Design review of an antibody Fv against bacteriophage Gp15 protein

The target was the bacteriophage Gp15 protein from Peptostreptococcus, or possibly a single domain of it. The site was a largely helical surface bearing both aromatic and charged side chains.

Target sequence: MDNQKRENLKKTYIRMLQQERFVQASVDISDEYGLYDDLGKDIDDTCGQIEIDDVDSIVDKYEGDVRWLEKNLAIIENRFAYSVKKIIDADESQMMHLKDAFYKMGTEVAPEYEGKPVIEIYWVIRNLLLDGGKSEEFNKIVDDRYDEVVWTRTRPTTMKYWTYWDLDFHKYYTELRRAFIKGILEKTDIEFVVIEENVISLARR

Starting Fv: VH: QVQLVQSGAEVKKPGASVKVSCKASGYDFTAPFTHWVRQAPGQGLEWMGYIFYNTRDTKYNEKFRGKATMTSDTSASTAYMELSSLRSDDTAVYYCARIDLEYFALAYWGQGTTVTVSS VL: DIVMTQSPSTLSASVGDRVTITCKASQDIYGLLAWYQQKPGKAPKLLISDSFVLASGVPSRFSGSGSGTEFTLTISSLQPDDFATYFCQQYYNGSVTFGQGTKLEIK

Computed backbone of the complex, before any changes:
């Protein structure tokens, strides 16, 4: 039980670190295209910061601290939504550069993959994408075959942060997440398919 | 955890202005929206807008744009809402409220400030 | 603006009754709906967020459900302390609107 709680916190923190890389993509675009003087500081001042440290140190320090986890989940969710809002407010055409950056990040984290069950790359994706503090409970596998994995999202965990900042969740969040996943899948024979709003598959072509 | 304490009741004449304060204490929280909600006598709740604590960015219900001005003082952990050109139909209880990231709705409410506008 | 319509406006019930209050949104709000209880002379109190998540310290006799445009608040066994006005509230798309309220009167 306690070992499971440590592992859950470790996985969640790793996902938070990936989401921080998504935030950095917006900062990098702002710098490259001269959109803002210091977007990084703006995000820090507006949304707060999460503590960046060795994963084992974080887990040792905060194991069992539910309030720390909930606070930091909110920080990183707001940092991501706000960072994209700032880019879109400055120049909506920058969305293409954001999508390209997310795709590239996906290619950089992609594992060596050849002739393996689709479930293995499903876990690569699952372990990198934040879906609240209980990502495994909010994504339920409904079909696990060698050539296809189908799962459902059981609860929305992120949409409210985007709508609160007046961003269209599907136009921005969903498209950026798709770009990252497509990057992970670039050198595979696997396709990411949205069957319906909360039913998703990875299927070998 | 978060406590919101508002300034006291105000009695004003038509044409005057009033500034209501809302001081927050407790958690150092990272989703710092202070919302303002009004409730006229015997009526329901009506959202007026919010101010974002760190940037002082605001969003107003269009009904109150130009009527209400929301500001904040981050060093004092205090939000303010000023009503200008008061009329008798501005008589109401004015609440400040903040979200809780655990609940993501208006989890914390001030006690309310009664503003009475009469000649 | 997203219009929130509550029904009924007034509901009379006895202690121990199961009661439901309905809230309808003018568009899909993706479950981004809260329920509040307000007693005379007091500030509102959060009961439920995200249409079904019970707030801390709220008795388990309160529950929420619904999807799309229709949502319900249920009290499974009404207690004397439950006399109040209940409001729904949407927080989709950055604007907030409240339902007009439902006054629950205990017989």
């Amino acid at each position: 039980m306690d070992n499971q709680k440590r592992e859950n916190l470790k996985k969640t923190y790793i996902r938070m670190l990936q989401q921080e890389r998504f935030v950095q993509a917006s900062v990098d675009i702002s710098d490259e295209y001269g959109l803002y003087d210091d977007l990084g500081k703006d995000i820090d001042d507006t949304c707060g910061q999460i503590e960046i440290d060795d994963v084992d140190s974080i887990v040792d320090k905060y194991e069992g601290d539910v309030r720390w986890l909930e606070k930091n989940l909110a920080i990183i969710e707001n940092r991501f939504a706000y960072s994209v809002k700032k880019i879109i407010d400055a120049d909506e055409s920058q969305m293409m550069h954001l999508k390209d950056a997310f795709y590239k990040m996906g290619t950089e984290v992609a594992p060596e993959y050849e002739g393996k069950p689709v479930i293995e790359i499903y876990w690569v994706i699952r372990n990198l994408l934040l879906d609240g503090g209980k990502s495994e409970e909010f994504n339920k596998i409904v079909d696990d075959r060698y050539d296809e994995v189908v799962w459902t999202r059981t609860r929305p965990t992120t949409m409210k942060y985007w709508t609160y900042w007046d961003l269209d969740f599907h136009k921005y969040y969903t498209e950026l997440r798709r770009a990252f996943i497509k990057g992970i899948l670039e050198k595979t024979d696997i396709e990411f398919v949205v069957i319906e709003e909360n039913v998703i598959s990875l299927a070998r072509r | 955890q978060v406590q919101l304490v508002q300034s006291g009741a105000e009695v004003k004449k038509p044409g005057a202005s009033v500034k209501v304060s809302c001081k927050a204490s407790g958690y150092d929280f990272t989703a710092p929206f202070t919302h303002w909600v009004r409730q006229a006598p015997g009526q329901g709740l009506e959202w007026m807008g919010y101010i974002f604590y760190n940037t002082r960015d605001t969003k107003y219900n269009e009904k109150f744009r130009g009527k209400a001005t929301m500001t904040s003082d981050t060093s004092a952990s205090t939000a303010y809402m000023e009503l200008s050109s008061l009329r008798s139909d501005d008589t109401a209880v004015y609440y400040c409220a903040r979200i809780d990231l655990e609940y993501f709705a208006l989890a914390y409410w001030g006690q309310g400030t009664t503003v009475t506008v009469s000649s | 603006d997203i219009v929130m319509t509550q029904s009924p406006s007034t509901l009379s019930a006895s202690v121990g009754d199961r009661v439901t209050i309905t809230c309808k949104a003018s568009q899909d709000i993706y479950g981004l709906l809260a329920w509040y209880q307000q007693k005379p002379g007091k500030a509102p109190k959060l009961l439920i967020s995200d249409s079904f998540v019970l707030a801390s310290g709220v008795p388990s006799r309160f529950s929420g459900s619904g999807s799309g445009t229709e949502f319900t608040l249920t009290i499974s066994s009404l207690q004397p302390d439950d006399f109040a006005t209940y409001f729904c509230q949407q927080y989709y798309n950055g604007s907030v609107t409240f339902g007009q309220g439902t006054k629950l009167e205990i017989k």

All structures and binding outcomes here are computational estimates, and none has been measured. Residues are numbered sequentially along each chain, with no antibody numbering scheme, and those marked heavy or light belong to the binder.

In the starting model, heavy Phe33, Ile99 and Phe104 gathered around target Tyr164, while heavy Phe33 and Phe52 lay against target Trp165. Target Lys160 touched heavy Phe104 and light Leu32 and formed a salt bridge with light Asp50. Light Tyr30 and Tyr92 met target Met159 and Thr163, respectively.

The first mutant, light Leu32Tyr in CDR-L1, came out behind the starting design in the prediction. Leucine had rested against target Lys160, and with tyrosine the Fv could not be placed reliably. The larger ring may have crowded the lysine, but there were no trustworthy new contacts to confirm this.

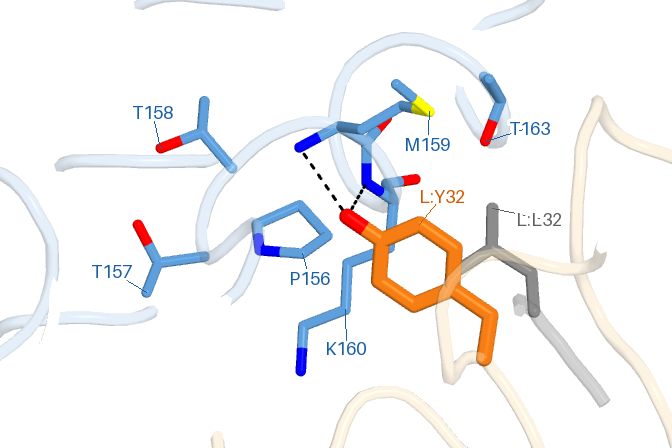
Light Leu32Tyr is shown near target Met159, Lys160 and Thr163, with the old side chain in gray, the new one in orange and target residues in blue. Only one of the repeated predictions is pictured each time, with dashes for its possible hydrogen bonds; the text goes by what most predictions agree on, which may be fewer bonds.

With heavy Glu102Arg in CDR-H3, predicted affinity fell. The glutamate had sat against target Glu70, so reversing its charge might have been expected to relieve a repulsion. Yet the mutant had no dependable binding pose, which suggested that one neighboring charge was a poor guide to this position.

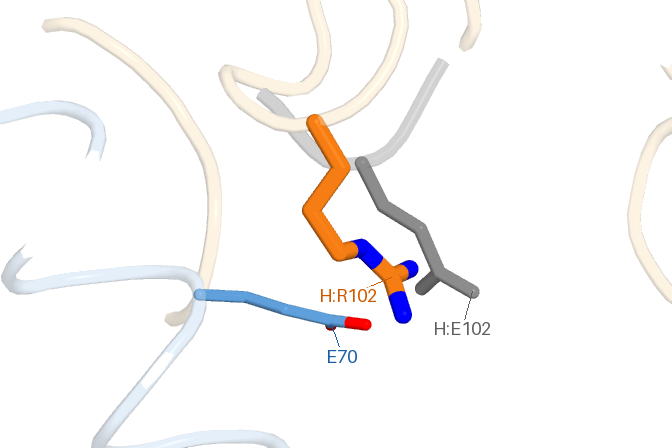
Heavy Glu102Arg is shown beside target Glu70, with the mutant laid onto the earlier design's pose.

Heavy Phe52Ile in CDR-H2 brought a large predicted gain and became the working design. Phenylalanine had touched target Thr46 and Trp165, whereas isoleucine kept only the Trp165 contact. Elsewhere, light Gly94 gained a backbone-to-backbone hydrogen bond with target Tyr164, and light Phe52 lost contact with target Arg155. A smaller side chain that was still hydrophobic may have let the whole Fv settle better around the target's aromatic pair.

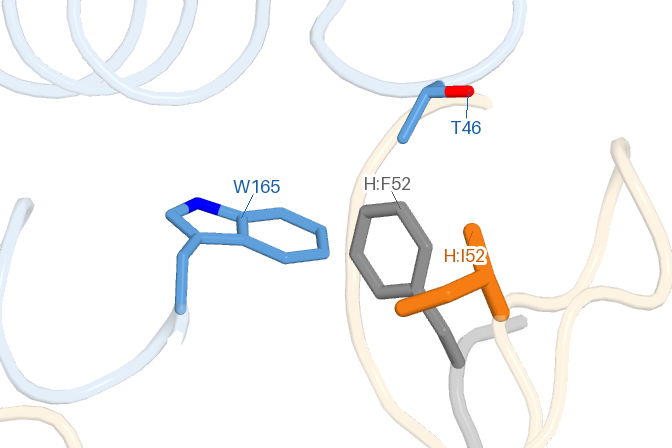
Heavy Phe52Ile is shown with target Thr46 and Trp165.

The next mutant combined heavy Lys59Tyr, heavy Phe104Leu and light Gly94Trp, and it came out far behind the working design in the prediction. Heavy Lys59 in CDR-H2 had formed a salt bridge with target Asp166, heavy Phe104 in CDR-H3 had lain against target Tyr161 and Tyr164, and light Gly94 in CDR-L3 had bonded to the target backbone. No reliable pose emerged. The lost charge, the lost ring and the added bulk were all possible causes.

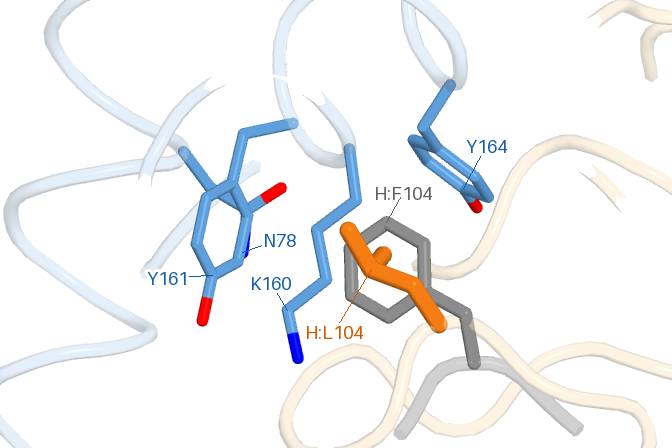
Heavy Phe104Leu is shown among target Asn78, Lys160, Tyr161 and Tyr164.

Heavy Phe33Ser, light Tyr30Asp and light Gly94Glu together produced a large predicted loss. The first two removed rings from CDR-H1 and CDR-L1 that had covered target Tyr164, Trp165 and Met159. The third put an acid where glycine had bonded to the backbone of target Tyr164. The mutant's placement was uncertain, and the cost of stripping aromatic surface could not be separated from that of adding negative charge.

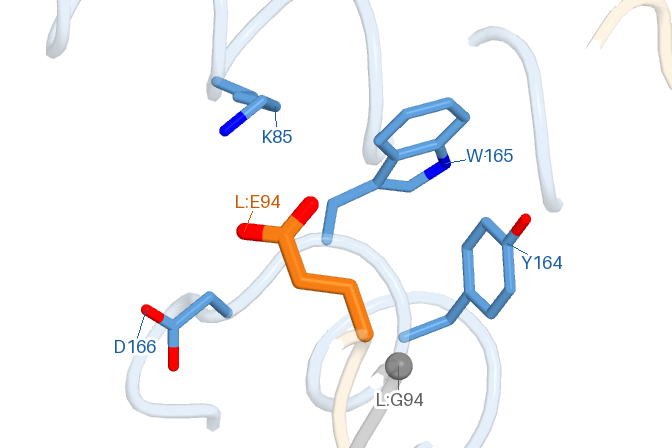
Light Gly94Glu is shown with target Lys85, Tyr164, Trp165 and Asp166.

Predicted affinity fell with heavy Ile52Asp. Isoleucine had leaned on target Trp165, while aspartate found no stable partner. CDR-H3 picked up contacts with target Ala74 and Asn78, but three polar links disappeared: heavy His35 to target Tyr164, heavy Lys59 to target Asp166, and light Tyr92 to target Thr163. Shrinking this side chain was therefore not enough by itself, probably because a carboxylate is costly to shield from water beside a tryptophan.

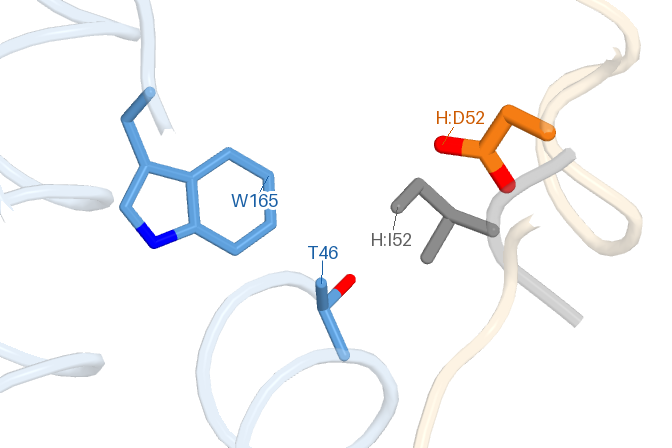
Heavy Ile52Asp is shown next to target Thr46 and Trp165.

Light Gly94Asp, made alone, sent predicted affinity sharply down. Glycine had shared a backbone hydrogen bond with target Tyr164, and the aspartate mutant could not be positioned with confidence. Repulsion from nearby target Asp166 was a plausible cause, perhaps along with limited room. The same reasoning could have applied to the earlier glutamate here.

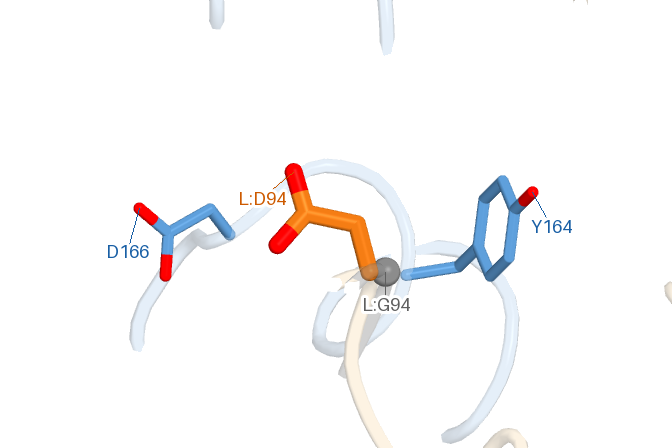
Light Gly94Asp is shown beside target Tyr164 and Asp166.

A mutant carrying heavy Thr30Gln, heavy Phe104Asp and light Tyr92Lys finished far behind in the prediction. Heavy Thr30 had made no lasting contact, but heavy Phe104 had met target Tyr161 and Tyr164. Light Tyr92 in CDR-L3 had rested on target Thr163, with hydrogen bonds to that residue and to the target Tyr164 backbone. Replacing these two rings with charges seemed the likelier problem, although the changes were not isolated and no credible pose was found.

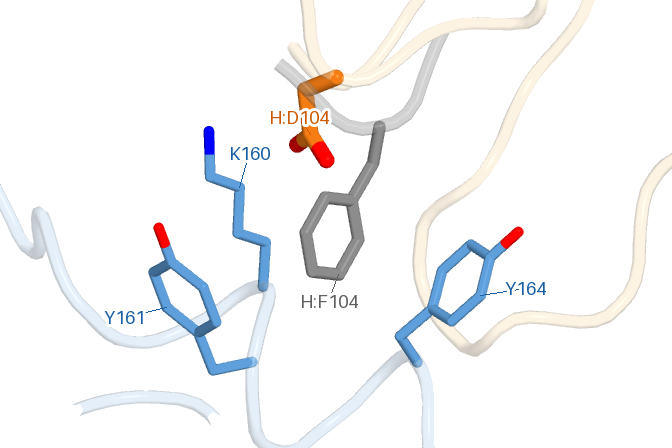
Heavy Phe104Asp is shown with target Lys160, Tyr161 and Tyr164, with the mutant overlaid on the earlier design's pose.

Heavy Tyr103Ile in CDR-H3 came out ahead in the prediction and joined heavy Phe52Ile in the working design. Tyrosine had only grazed target Lys160, and isoleucine made no consistent contact. Its neighbors did gain some: the heavy Leu101 backbone bonded to target Asn78, and heavy Glu102 met target Ala74 and was no longer close to target Glu70. Heavy Asn54 also moved its hydrogen bond from the target Asp45 backbone to target Thr46. The benefit was probably indirect, arising from how the loop sat.

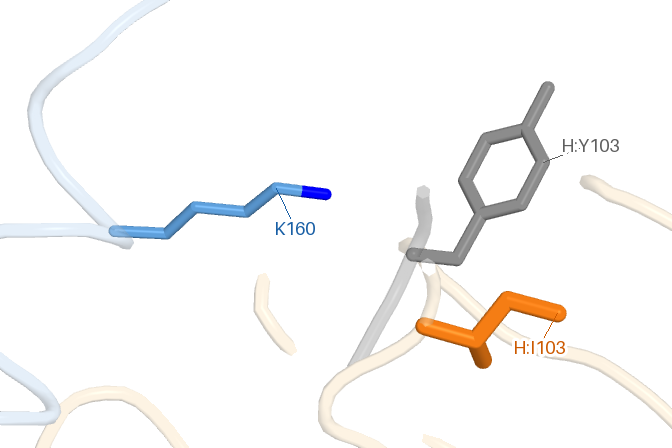
Heavy Tyr103Ile is shown near target Lys160.

Heavy Thr30Ile in CDR-H1 left predicted affinity about level and was not kept. Threonine had brushed target Thr46, whereas isoleucine lay against target Cys47 and Gly48, and heavy Leu101 also reached that cysteine. Heavy Glu102, however, came close to target Glu70 again. Either the extra packing was worth little or the returning repulsion offset it.

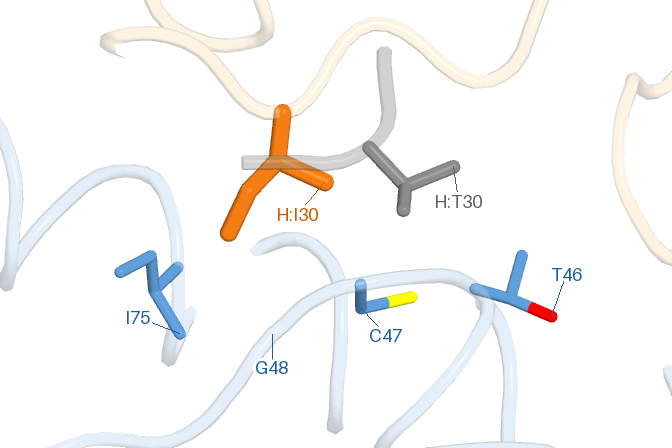
Heavy Thr30Ile is shown with target Thr46, Cys47, Gly48 and Ile75, with the old binder laid onto the new pose.

There was neither a predicted gain nor a loss to speak of with light Tyr30Phe, and tyrosine stayed. Both rings covered target Met159, suggesting that the hydroxyl mattered little. Elsewhere, heavy Asn54 gained contact with target Asp45, and heavy Glu102 approached target Glu70.

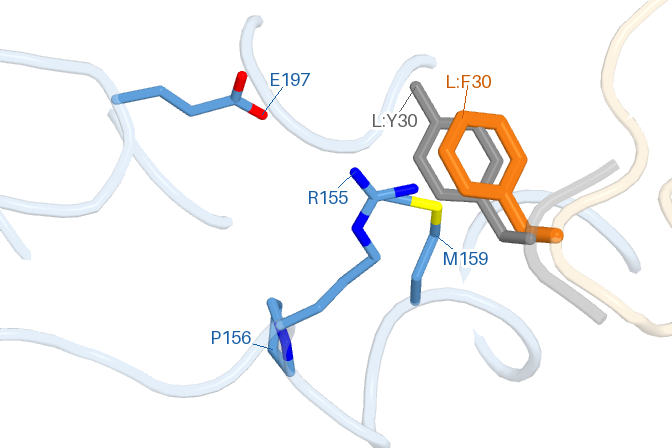
Light Tyr30Phe is shown among target Arg155, Pro156, Met159 and Glu197.

Combining heavy His35Asn, heavy Lys59Pro and light Tyr91Phe gave a predicted loss. Heavy His35 in CDR-H1 had hydrogen-bonded to target Tyr164 and heavy Lys59 had paired with target Asp166, but neither replacement held a contact. Light Tyr91 in CDR-L3 had pressed against target Tyr164, which phenylalanine scarcely reached. The bond from heavy Asn54 to target Thr46 also went, while heavy Tyr53 gained contact with target Asp45. All three changed positions had weakened contacts, so none could be singled out.

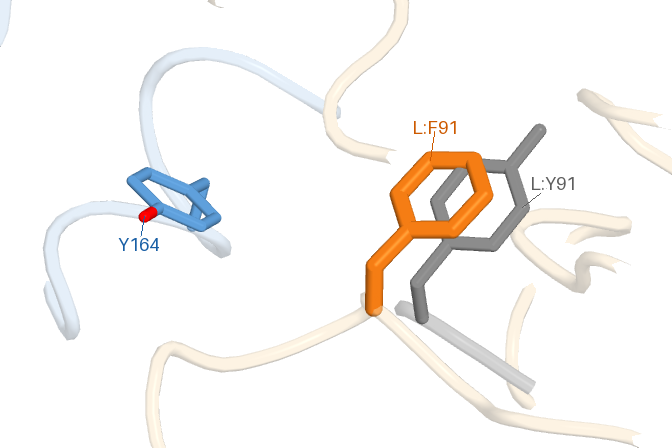
Light Tyr91Phe is shown beside target Tyr164.

Heavy Tyr50Val in CDR-H2 fell behind the working design in the prediction. Tyrosine had made a hydrogen bond to target Asp166, and the short, nonpolar valine had no regular contact with the target. This pointed to the value of tyrosine's reach and hydroxyl, though the ring may also have supported its neighbors.

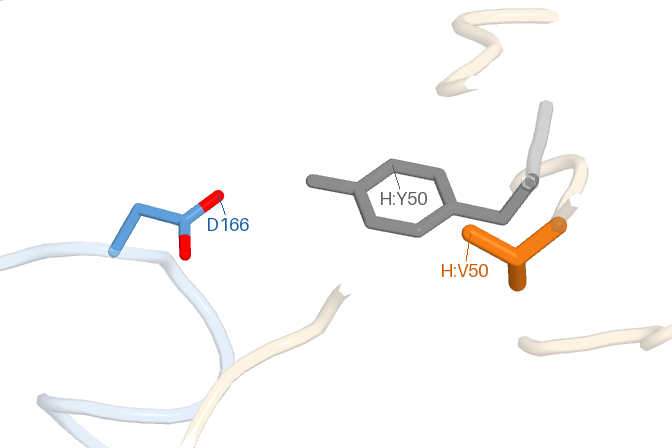
Heavy Tyr50Val is shown with target Asp166.

When heavy Glu102Lys, heavy Phe104Tyr and light Asp50Leu were made together, predicted affinity fell steeply. In the working design, heavy Glu102 had a salt bridge with target Arg67, contact with target Ala74 and a backbone hydrogen bond to target Lys160. Light Asp50 in CDR-L2 paired with that same lysine, and heavy Phe104 sat among target Lys160, Tyr161 and Tyr164. The mutant yielded no trustworthy pose. Removing two acids that faced basic residues was a reasonable explanation, but the added hydroxyl could also have contributed.

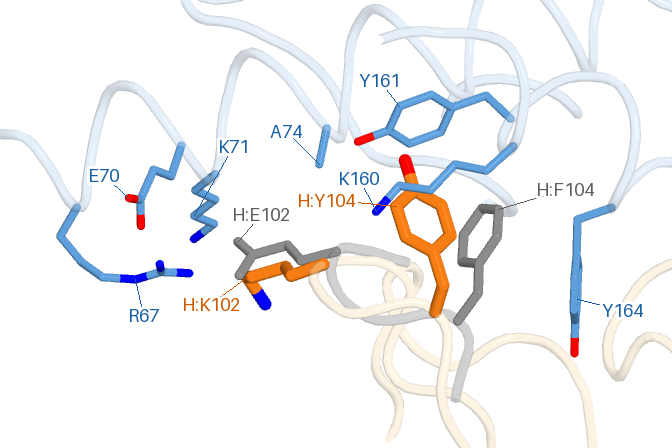
Heavy Phe104Tyr and Glu102Lys are shown near target Arg67, Glu70, Lys160, Tyr161 and Tyr164, with the mutant laid onto the earlier design's pose.

Heavy Glu102Asp roughly tied with the working design in the prediction and was not adopted. The shorter acid gave up glutamate's contacts with target Arg67, Ala74 and Lys160 and sat near target Glu70, while light Tyr30 gained contact with target Arg155. The salt bridge thus appeared dispensable. Taken with the arginine mutant, this suggested that the sign of the charge mattered more than its exact pairing.

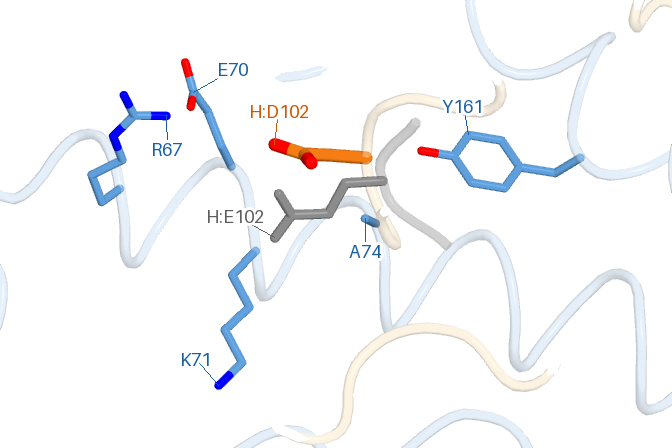
Heavy Glu102Asp is shown among target Arg67, Glu70, Lys71, Ala74 and Tyr161.

Predicted affinity hardly moved with heavy Leu101Ile in CDR-H3, so leucine remained. Leucine had touched target Asn78 and made a backbone hydrogen bond to it. Isoleucine touched target Ala74, Asn78 and Tyr161, and its backbone bonded to that tyrosine instead. Meanwhile heavy Glu102 left target Ala74 and neared target Glu70. The loop seemed to have traded one set of contacts for a comparable one.

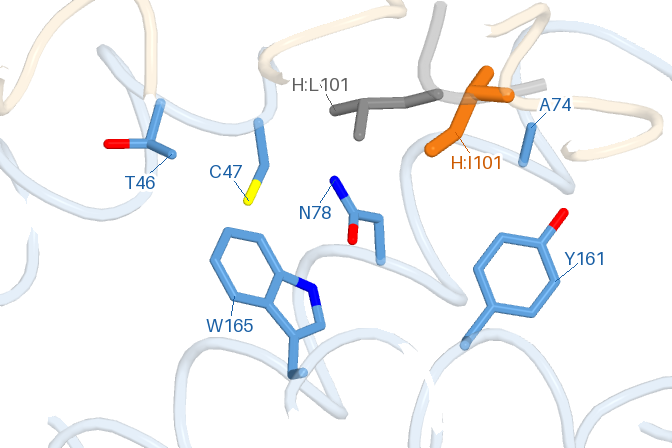
Heavy Leu101Ile is shown with target Ala74, Asn78, Tyr161 and Trp165.

Heavy Ala31Leu, heavy Asn54His and light Gly94Ser together gave a predicted gain, and all three entered the working design. Heavy position 31 in CDR-H1 had no stable contact before or after. In CDR-H2, heavy Asn54 had bonded to target Thr46, whereas histidine lay against target Asp45 and bonded to its backbone. Light Gly94 by then only skimmed the target, while serine touched target Tyr164 and bonded to target Asp166 through both backbone and side chain. A small, neutral donor plausibly suited a spot where aspartate had fared badly, but serine's share of the gain was not isolated.

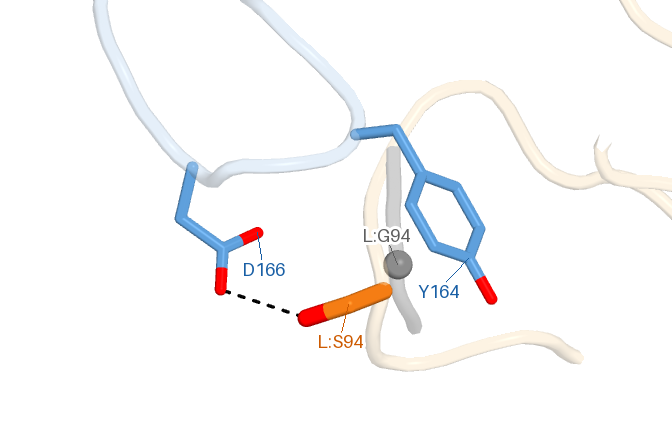
Light Gly94Ser is shown next to target Tyr164 and Asp166.

That mutant was the best design overall, carrying heavy Ala31Leu, Phe52Ile, Asn54His and Tyr103Ile along with light Gly94Ser. It came out far ahead of the starting Fv in the prediction, and its interface was modelled with confidence.

Final Fv: VH: QVQLVQSGAEVKKPGASVKVSCKASGYDFTLPFTHWVRQAPGQGLEWMGYIIYHTRDTKYNEKFRGKATMTSDTSASTAYMELSSLRSDDTAVYYCARIDLEIFALAYWGQGTTVTVSS VL: DIVMTQSPSTLSASVGDRVTITCKASQDIYGLLAWYQQKPGKAPKLLISDSFVLASGVPSRFSGSGSGTEFTLTISSLQPDDFATYFCQQYYNSSVTFGQGTKLEIK

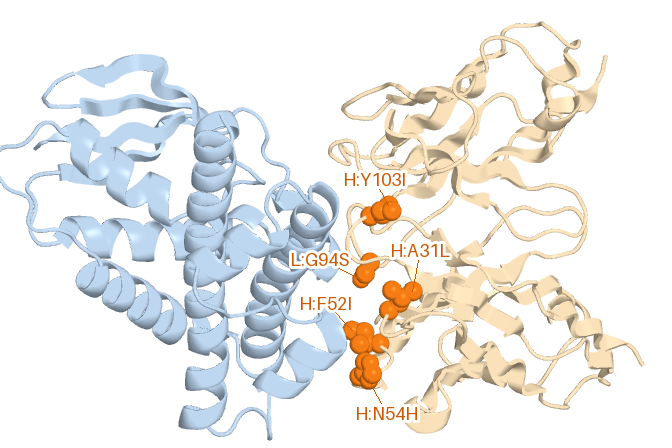
The whole final complex is shown with the target in pale blue, the binder in pale orange and the side chains that differ from the start as orange spheres.

Overall, the predictions favored a binder that enclosed target Tyr164 and Trp165 with aromatic and aliphatic side chains. Heavy Phe33, Ile99, Leu101 and Phe104 and light Tyr91 carried this core, with a hydrogen bond from heavy His35. Light Tyr30, Leu32 and Tyr92 covered the neighboring target Met159, Lys160 and Thr163. Much of this assignment rested on modelled contacts and combined mutants. The clearest single-change preferences were for isoleucine over the original rings at heavy 52 and 103. Either tyrosine or phenylalanine served at light 30, and either leucine or isoleucine at heavy 101.

Around that core, the predictions favored complementary polar groups: heavy Tyr50, heavy Lys59 and a small neutral residue such as light Ser94 toward target Asp166, and acids at light 50, heavy 57 and heavy 102 toward target Lys160, Lys86 and Arg67, respectively. Histidine at heavy 54 fitted beside target Asp45. They disfavored aspartate at light 94 or heavy 52, arginine at heavy 102, tyrosine at light 32, valine at heavy 50, and combinations that stripped away the core rings or the surrounding salt bridges.